The target is the transcriptional regulator MraZ from Eubacteriales.

Target sequence: MFIGTYQHNIDAKGRVIIPAKFREELGDSFYVTKGLNNCLFVLSAEQWSLFLEKLSSQPISKATNIARFFCAGAAEAVPNAQGRVLIPDTLRKYANLDKDVTVIGSGNRVEIWNTDSWNDYLSAQNQSSILDAMELLGI

Starting minibinder sequence: HHPPTRREKLERTVRISEGMERFLEQNIADLKAEFKRVAAELIAHRRSARATGEREEELERQLAAIVQFIRIDKADLAFVRAVKADAQRELQ

Predicted starting complex, target first:
């Protein structure tokens, strides 16, 4: 269970610090993929398997085409000694990670946000944009 | 191999939306269970001879965060359901 909010930066090499509190549960390696609302989901190996299973209405063996879609967009991450992970360019562009980032624990996952996008999302909580949801889900 | 038709894209949108619903619903349920666990810990801590204000404040911060993320996931669930409903209407 991931809980908390942390303010960090993305460095010139495209690396983001993952707080030590979150790394304890994430383990030595974990997965980064596209999330909702142009954020990134960060999932432990166990949570990654559950995520793929929930995205399929079928057993893992039959969910291969959906799993291939998310696996092709995902990156395995191994933090360095300072707890920094490289975010691939495609995922950085998807989440607009340029300078200030916000790293949150939201229960079964960690999320990485552009800080301005996170603040805008929070202030718009009463009305969600249908255009943003359609773009996120590839409509 | 052919690129997906409009109908195939809509059907994929429905399936992905249904999966995301299940993922978010499970997290909301897990967050509600965690709320109950942390609330019980707070009550027990307040009754303890070793109670400290620092620990009490930490548990209260955890409860506030859990409520915030239940609300956020409920908002995301509503979005995903709207996307699914729109795709289903276009398939009719």
């Amino acid at each position: 269970m991931f809980i908390g909010t942390y303010q960090h930066n993305i460095d010139a090499k495209g690396r983001v610090i993952i707080p030590a509190k979150f790394r304890e549960e994430l383990g030595d390696s974990f997965y980064v993929t596209k999330g909702l609302n142009n954020c990134l989901f960060v999932l432990s190996a166990e949570q990654w398997s559950l995520f793929l299973e929930k995205l399929s209405s079928q057993p893992i063996s039959k969910a291969t085409n959906i799993a291939r879609f998310f696996c092709a967009g995902a990156a395995e991450a191994v933090p360095n000694a300072q707890g920094r992970v490289l975010i691939p360019d495609t995922l950085r562009k998807y989440a607009n990670l340029d300078k200030d980032v916000t790293v949150i624990g939201s229960g079964n996952r960690v999320e990485i946000w552009n800080t301005d996008s996170w603040n805008d999302y929070l202030s718009a909580q009463n009305q969600s944009s249908i255009l943003d949801a359609m773009e996120l889900l590839g409509i | 191999h052919h690129p997906p038709t409009r109908r195939e894209k809509l059907e994929r949108t429905v399936r992905i939306s249904e999966g995301m619903e299940r993922f978010l619903e499970q997290n909301i349920a897990d967050l509600k269970a965690e709320f109950k666990r942390v609330a019980a810990e707070l009550i027990a801590h307040r009754r303890s001879a070793r109670a400290t204000g620092e620990r009490e404040e930490e548990l209260e911060r955890q409860l506030a965060a859990i409520v915030q993320f239940i609300r956020i996931d409920k908002a995301d669930l509503a979005f995903v359901r709207a996307v699914k409903a729109d795709a289903q209407r276009e398939l009719q």

Every structure and outcome here is a computed prediction, with nothing measured in a lab.

## Candidate 1: M20R

With M20R, the binder underperforms the starting design in silico by a wide margin. Met20, on the binder's first helix, rests against the target's Leu36, Phe41 and Phe51. With arginine there, the binder has no reliably predicted position on the target. The likely reason is that a charged group is costly to bury among nonpolar side chains.

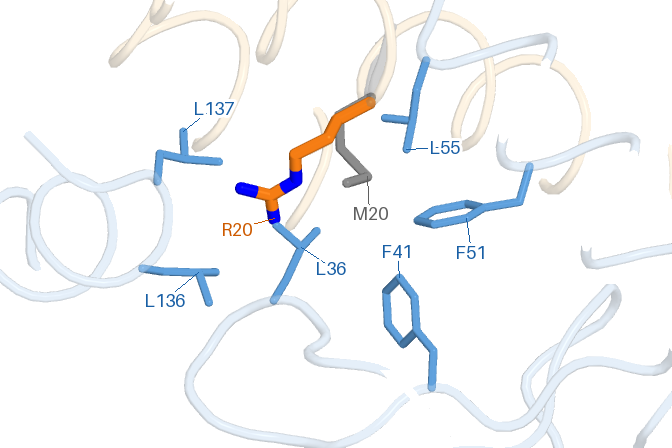
M20R laid onto the earlier design's pose, with the old side chain gray, the new one orange, and target residues including Leu36, Phe41 and Phe51 blue. Throughout, dashed lines are the polar contacts of just the one model drawn; the text goes by what most predictions agree on, which may be fewer bonds.

## Candidate 2: D30F, I66Y, D73E, F79H

Combining D30F, I66Y, D73E and F79H gives a candidate that greatly underperforms the start in silico. Among the original binder residues, Asp73 forms a salt bridge with target Arg109, Asp30 and Ile66 only graze target Met1 and Ile3, and Phe79 has no consistent partner. Lengthening the acid might upset the bridge, but the new complex is uncertain and no single replacement can be blamed.

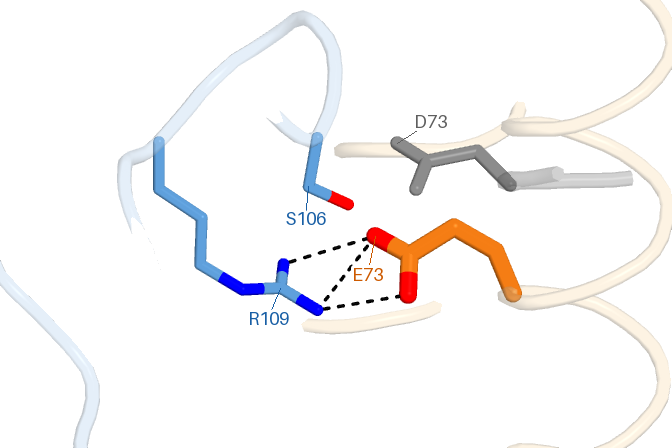
D73E beside target Ser106 and Arg109.

## Candidate 3: F23Y

F23Y performs about level with the start in silico. Binder Phe23 lies against target Phe51, Asn108 and Arg109; tyrosine keeps Phe51 and Arg109 but trades Asn108 for Lys54. Nearby, binder Asn27 and Asp30 gain hydrogen bonds to target Asn108, while Asn27 loses some packing. The site seems to accept the added hydroxyl without net benefit, and phenylalanine stays.

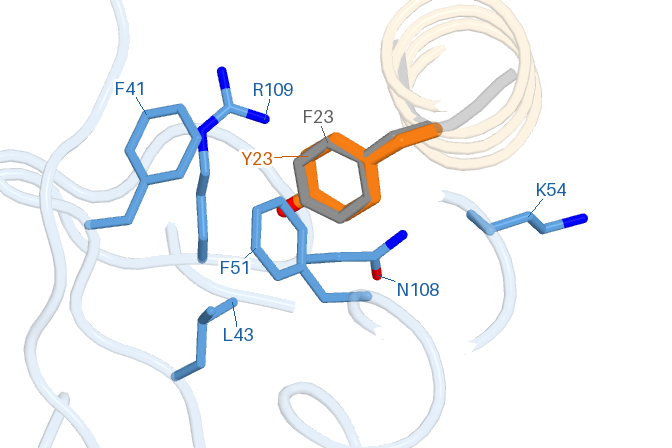
F23Y among target Phe51, Lys54, Asn108 and Arg109.

## Candidate 4: S17I, F23E, N27Q, F79L

This candidate carries S17I, F23E, N27Q and F79L, and it heavily underperforms the start in silico. Binder Ser17 and Phe79 have no stable contacts to lose. Suspicion therefore falls on exchanging the Phe23 ring for a charge beside target Phe51, and on altering binder Asn27, which hydrogen-bonds to the target backbone. No dependable complex emerges to show what the new residues do.

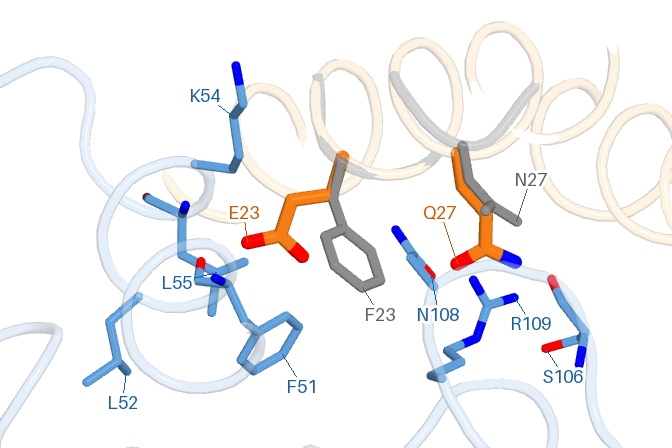
N27Q and F23E laid onto the earlier pose, near target Phe51, Ser106, Asn108 and Arg109.

## Candidate 5: F23M, D30I, I72L, D76G

Together, F23M, D30I, I72L and D76G make the binder underperform the start severely in silico. On the binder's second helix, Ile72 ordinarily meets target Trp118 and Tyr121, while Asp76 touches target Leu36 and hydrogen-bonds to Asn37 and Tyr121. Glycine cannot make those side-chain bonds and tends to destabilize helices, and methionine removes the ring at position 23. Either could contribute, though the binder's placement is too doubtful to tell.

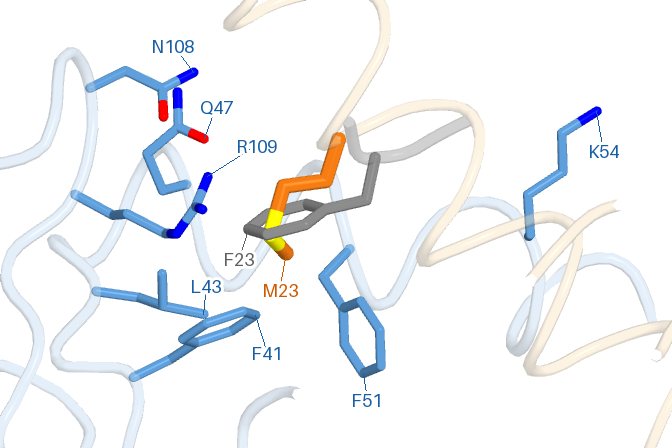
F23M with target Phe41, Leu43, Phe51 and Arg109.

## Candidate 6: N27Q

On its own, N27Q underperforms the start sharply in silico. Binder Asn27 hydrogen-bonds to the backbone of target Ser106 and Asn108 and nestles against Gly107 and Asn108. Glutamine offers the same amide one carbon farther out, yet yields no trustworthy complex. Backbone partners have little freedom to adjust, so exact reach probably matters. This replacement alone could account for the drop in candidate 4.

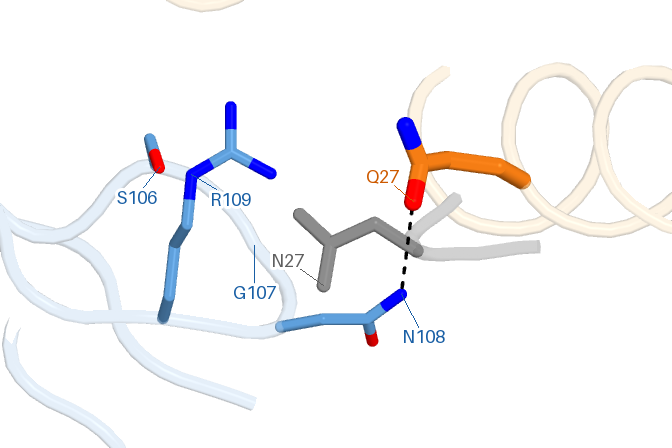
N27Q at target Ser106, Gly107, Asn108 and Arg109.

## Candidate 7: E34V

The E34V candidate underperforms the start in silico. Both glutamate and valine at binder position 34 touch target Met1, but binder Leu31 loses its contact with target Gly107. Valine branches close to the backbone and suits helices less well, which may subtly shift this stretch.

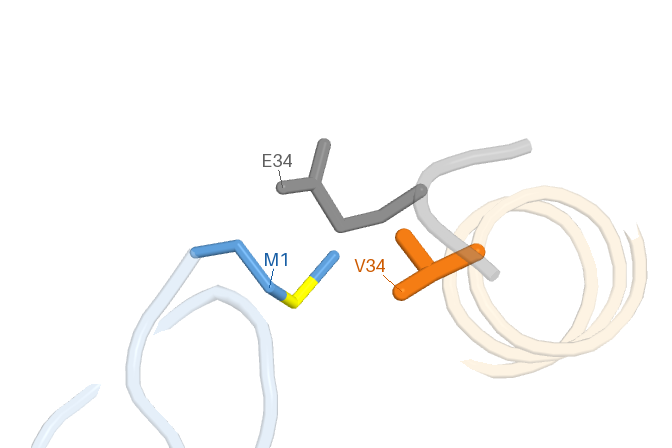
E34V next to target Met1.

## Candidate 8: N27L, E34F, D76E, F79Y

With N27L, E34F, D76E and F79Y, the design underperforms the start in silico by a long way. Leucine cannot reproduce the hydrogen bonds from binder Asn27 to the target loop, and glutamate lengthens the acid that binder Asp76 presents to target Asn37 and Tyr121. Both are plausible causes, but the complex is no longer predicted with confidence, and the two aromatic replacements may also matter.

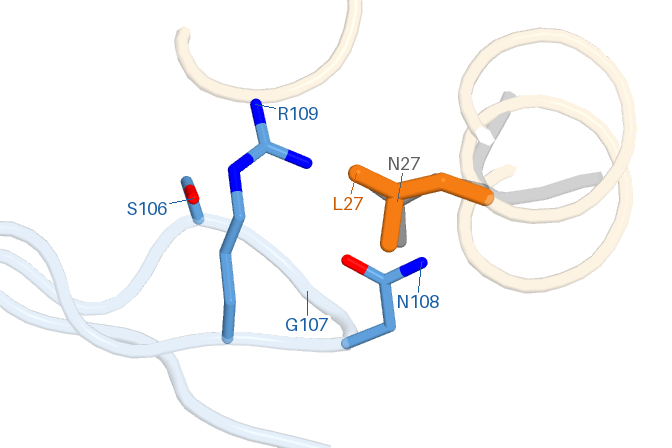
N27L laid onto the earlier pose, beside target Ser106 through Arg109.

## Candidate 9: F23G

F23G greatly underperforms the start in silico. Glycine removes the whole side chain that meets target Phe51, Asn108 and Arg109, and the binder's position becomes uncertain. Since tyrosine is tolerated, a large ring appears valuable here, although added flexibility in the helix could be part of the cost.

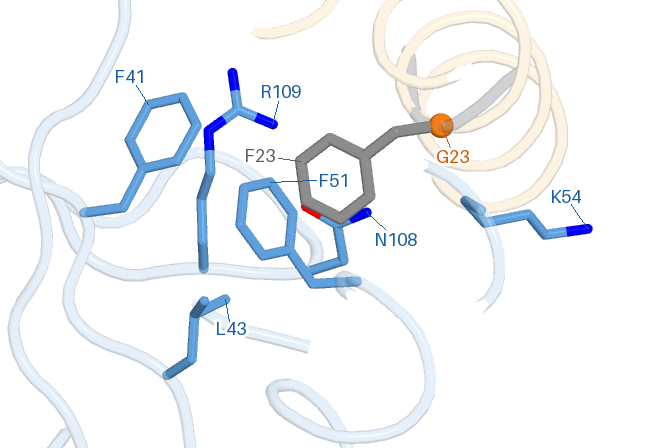
F23G laid onto the earlier pose, facing target Phe51, Asn108 and Arg109.

## Candidate 10: M20F

In silico, M20F underperforms the start by a large amount. Phenylalanine is nonpolar like binder Met20, yet no convincing arrangement replaces methionine's fit against target Leu36, Phe41 and Phe51. Taken with M20R, this suggests that shape matters as well as hydrophobicity: a slim, flexible chain can settle where a rigid ring cannot.

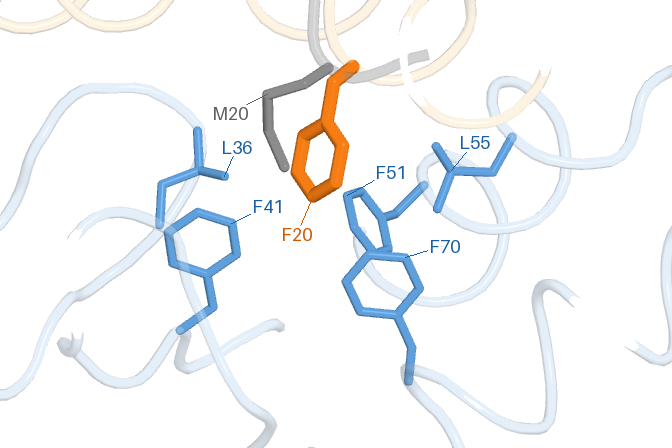
M20F among target Leu36, Phe41, Phe51 and Leu55.

## Candidate 11: I16Y

I16Y outperforms the start in silico. Binder Ile16 only brushes target Leu55, whereas tyrosine lies against both Leu55 and Phe70. Elsewhere, binder Phe23 gains target Lys54 and binder Asn27 loses target Gly107. The longer side chain probably helps by covering nonpolar surface beyond isoleucine's reach. This becomes the best design so far, and Tyr16 is carried forward.

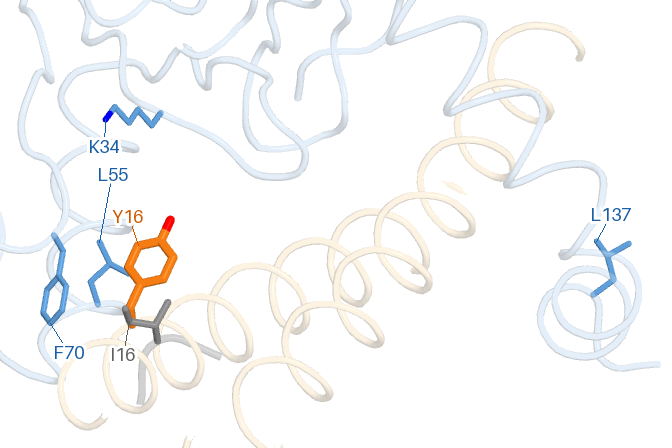
I16Y with target Leu55 and Phe70.

## Candidate 12: L24M, N27K, F69L, R71Y

Adding L24M, N27K, F69L and R71Y produces a candidate that far underperforms the best design so far in silico. Beforehand, binder Leu24 touches target Leu36, binder Phe69 meets target Ile104, Ser106 and Trp118, and binder Arg71 skims the surface. Afterward, no contacts can be assigned reliably. Given N27Q, losing Asn27's bonds to the target backbone is a reasonable suspect, though its effect is not isolated here.

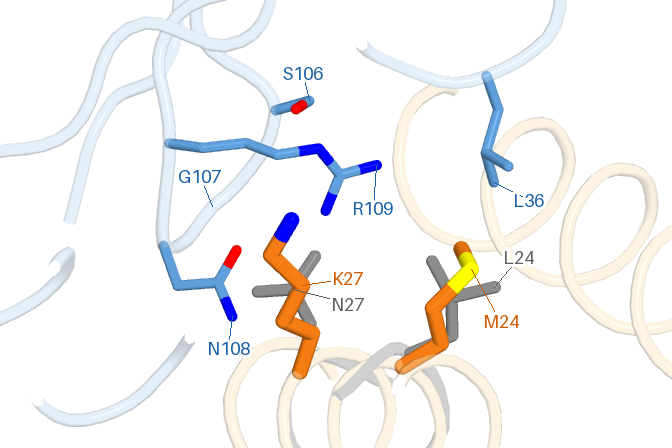
N27K and L24M laid onto the earlier pose, with target Leu36 and Ser106 through Arg109.

## Candidate 13: Y16L

Y16L underperforms the best design so far in silico. Leucine gives up the tyrosine's contact with target Phe70 and scarcely reaches Leu55, much like the original isoleucine. That supports the idea that this position needs reach or a broad ring, beyond simply being nonpolar.

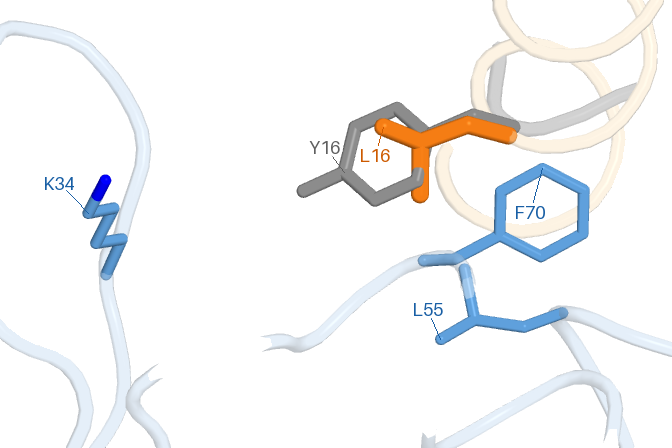
Y16L near target Lys34, Leu55 and Phe70.

## Candidate 14: V67F

Set against the best design so far, V67F underperforms in silico. Binder Val67 makes only glancing contact with target Leu136, while phenylalanine reaches target Ser128 and Ala133. Binder Phe23 and Phe35 also pick up target Phe41 and Ile139, respectively. These added contacts do not explain the decline, and valine stays.

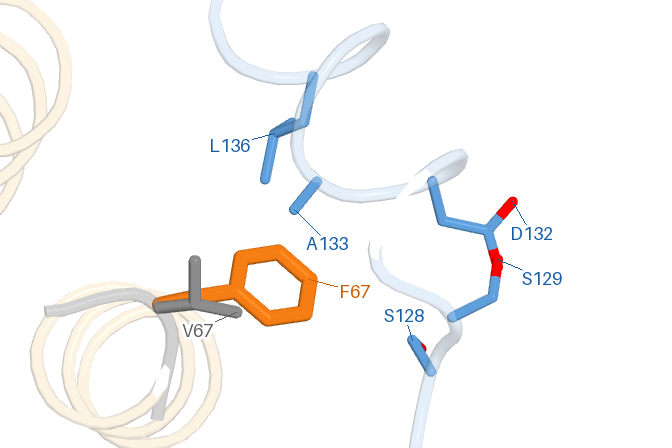
V67F beside target Ser128, Ala133 and Leu136.

## Candidate 15: D73S

The D73S candidate severely underperforms the best design so far in silico. The salt bridge from binder Asp73 to target Arg109 disappears, and the short, neutral serine finds no lasting partner. Binder Leu24 also loses target Leu36. As this is a lone replacement, it points to the charge pair as an important anchor.

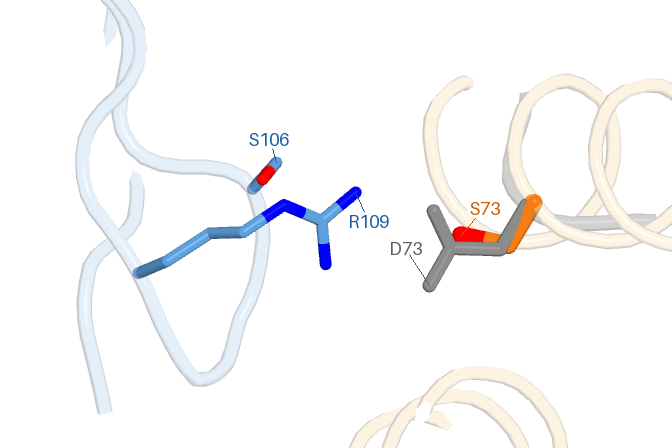
D73S opposite target Ser106 and Arg109.

## Candidate 16: F69L

With F69L alone, the binder outperforms the best design so far in silico. Leucine keeps the contact with target Ser106 but gives up Ile104 and Trp118, while binder Ile66 now settles against target Ile3. A smaller side chain may let the second helix seat more comfortably. Leu69 is carried forward. It also appears in candidate 12, showing how a group of replacements can hide a useful one.

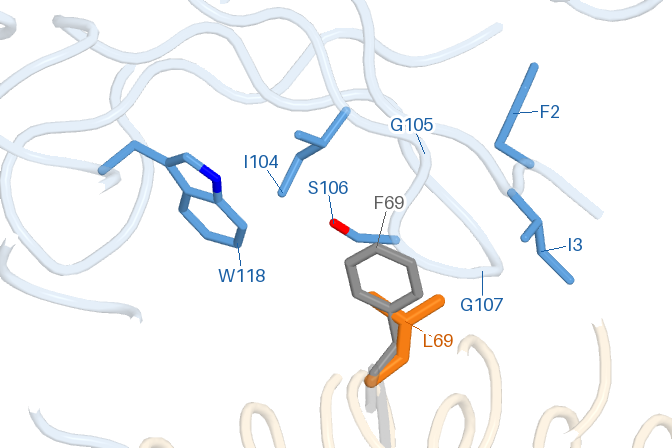
F69L among target Ile3, Ile104, Ser106 and Trp118.

## Candidate 17: D30I

D30I leaves the binder underperforming the best design so far in silico. Isoleucine presses against target Met1, which binder Asp30 hardly reaches. However, binder Leu31 loses Met1, and binder Arg15 and Ile66 lose target Phe70 and Ile3, respectively. The local gain seems to come at the expense of the fit elsewhere.

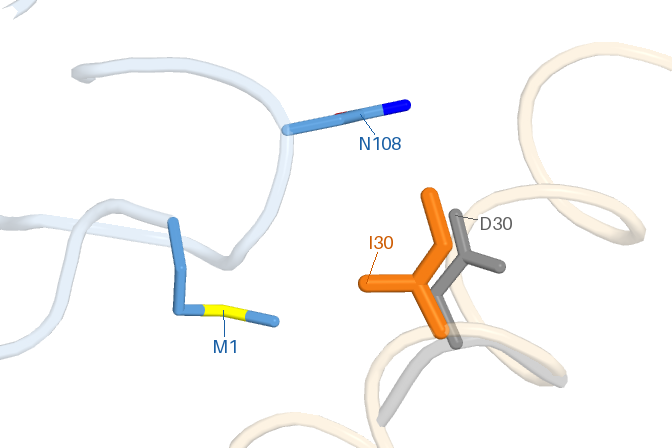
D30I with target Met1 and Asn108.

## Candidate 18: R15Y

In silico, R15Y underperforms the best design so far. Binder Arg15 leans on target Phe70. Tyrosine retains that contact, hydrogen-bonds to the backbone of target Leu55, and touches target Leu55, Ser56, Gln58, Ala63 and Ile66. Nothing in this broader footprint accounts for the result, and arginine is kept.

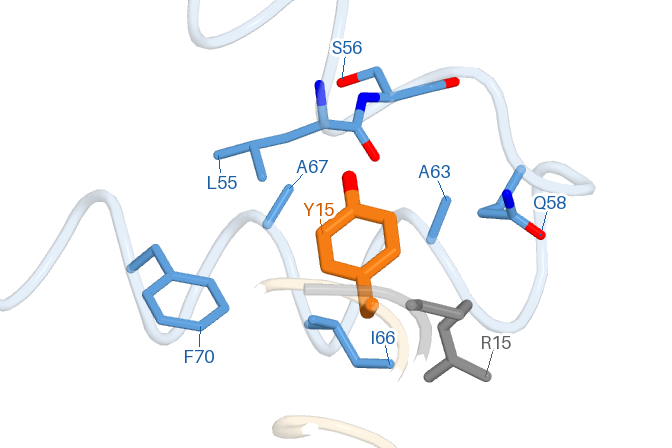
R15Y among target Leu55, Gln58, Ile66 and Phe70.

## Candidate 19: R12F, G19A, A33Q, F79R

The combination of R12F, G19A, A33Q and F79R outperforms the best design so far in silico, and all four are kept. Where binder Arg12 touches target Phe69, phenylalanine spans the target's nonpolar Ile66, Phe69 and Phe70. Binder Ala19 fits against target Phe51, Lys54 and Leu55, where glycine makes little contact, and alanine also favors a helix. Binder Arg79 adds a hydrogen bond to target Tyr121, while position 33 still has no regular partner.

Around them, binder Arg15 shifts from target Phe70 to Gln58 and binder Tyr16 gains target Phe51. Binder Arg22 loses a hydrogen bond to target Ser57, and binder Phe23 loses target Lys54. Better nonpolar coverage is a plausible explanation, but the credit cannot be divided among the replacements.

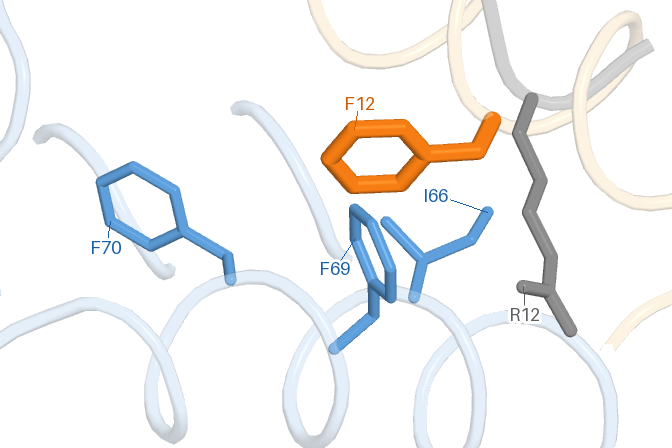
R12F against target Ile66, Phe69 and Phe70.

## The resulting design

Candidate 19 is the best overall and far outperforms the start in silico. It carries R12F, I16Y, G19A, A33Q, F69L and F79R, and its interface is predicted with confidence.

Final sequence: HHPPTRREKLEFTVRYSEAMERFLEQNIADLKQEFKRVAAELIAHRRSARATGEREEELERQLAAIVQLIRIDKADLARVRAVKADAQRELQ

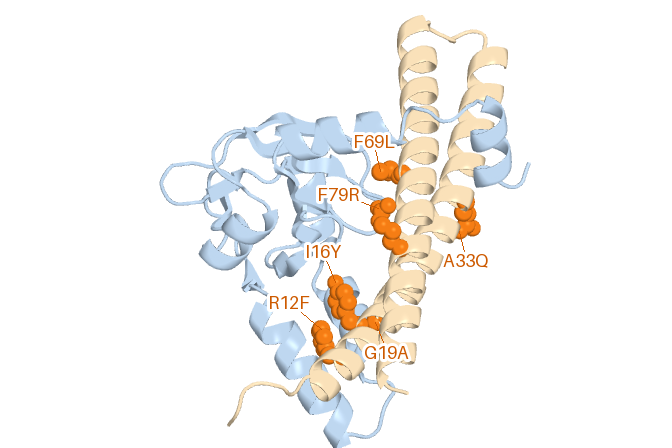
The whole final complex, with the target pale blue, the binder pale orange, and side chains that differ from the start as orange spheres.

On the binder's first helix, the predictions favor well-fitted cover for the target's nonpolar surface around Leu36, Phe41, Phe51, Leu55 and Phe70. That means flexible methionine at 20, phenylalanine or tyrosine at 23, and tyrosine over leucine or isoleucine at 16. Binder Phe12 and Ala19 extend this cover, though their support comes only from a combined candidate. Farther along, position 27 favors asparagine, whose short amide meets the backbone of target Ser106 and Asn108.

On the second helix, they favor Asp73 paired with target Arg109, and leucine over phenylalanine at 69. Binder Ile72 contacts target Trp118 and Tyr121, and binder Asp76 and Arg79 hydrogen-bond to that tyrosine, but none of these three is tested alone.

The predictions argue against arginine or a rigid ring at binder position 20, removing the ring at 23, lengthening the amide at 27, and losing the acid at 73. They also disfavor Tyr15, Ile30, Val34 and Phe67 in the binder: on this target, a more hydrophobic residue or a wider footprint does not by itself improve predicted binding.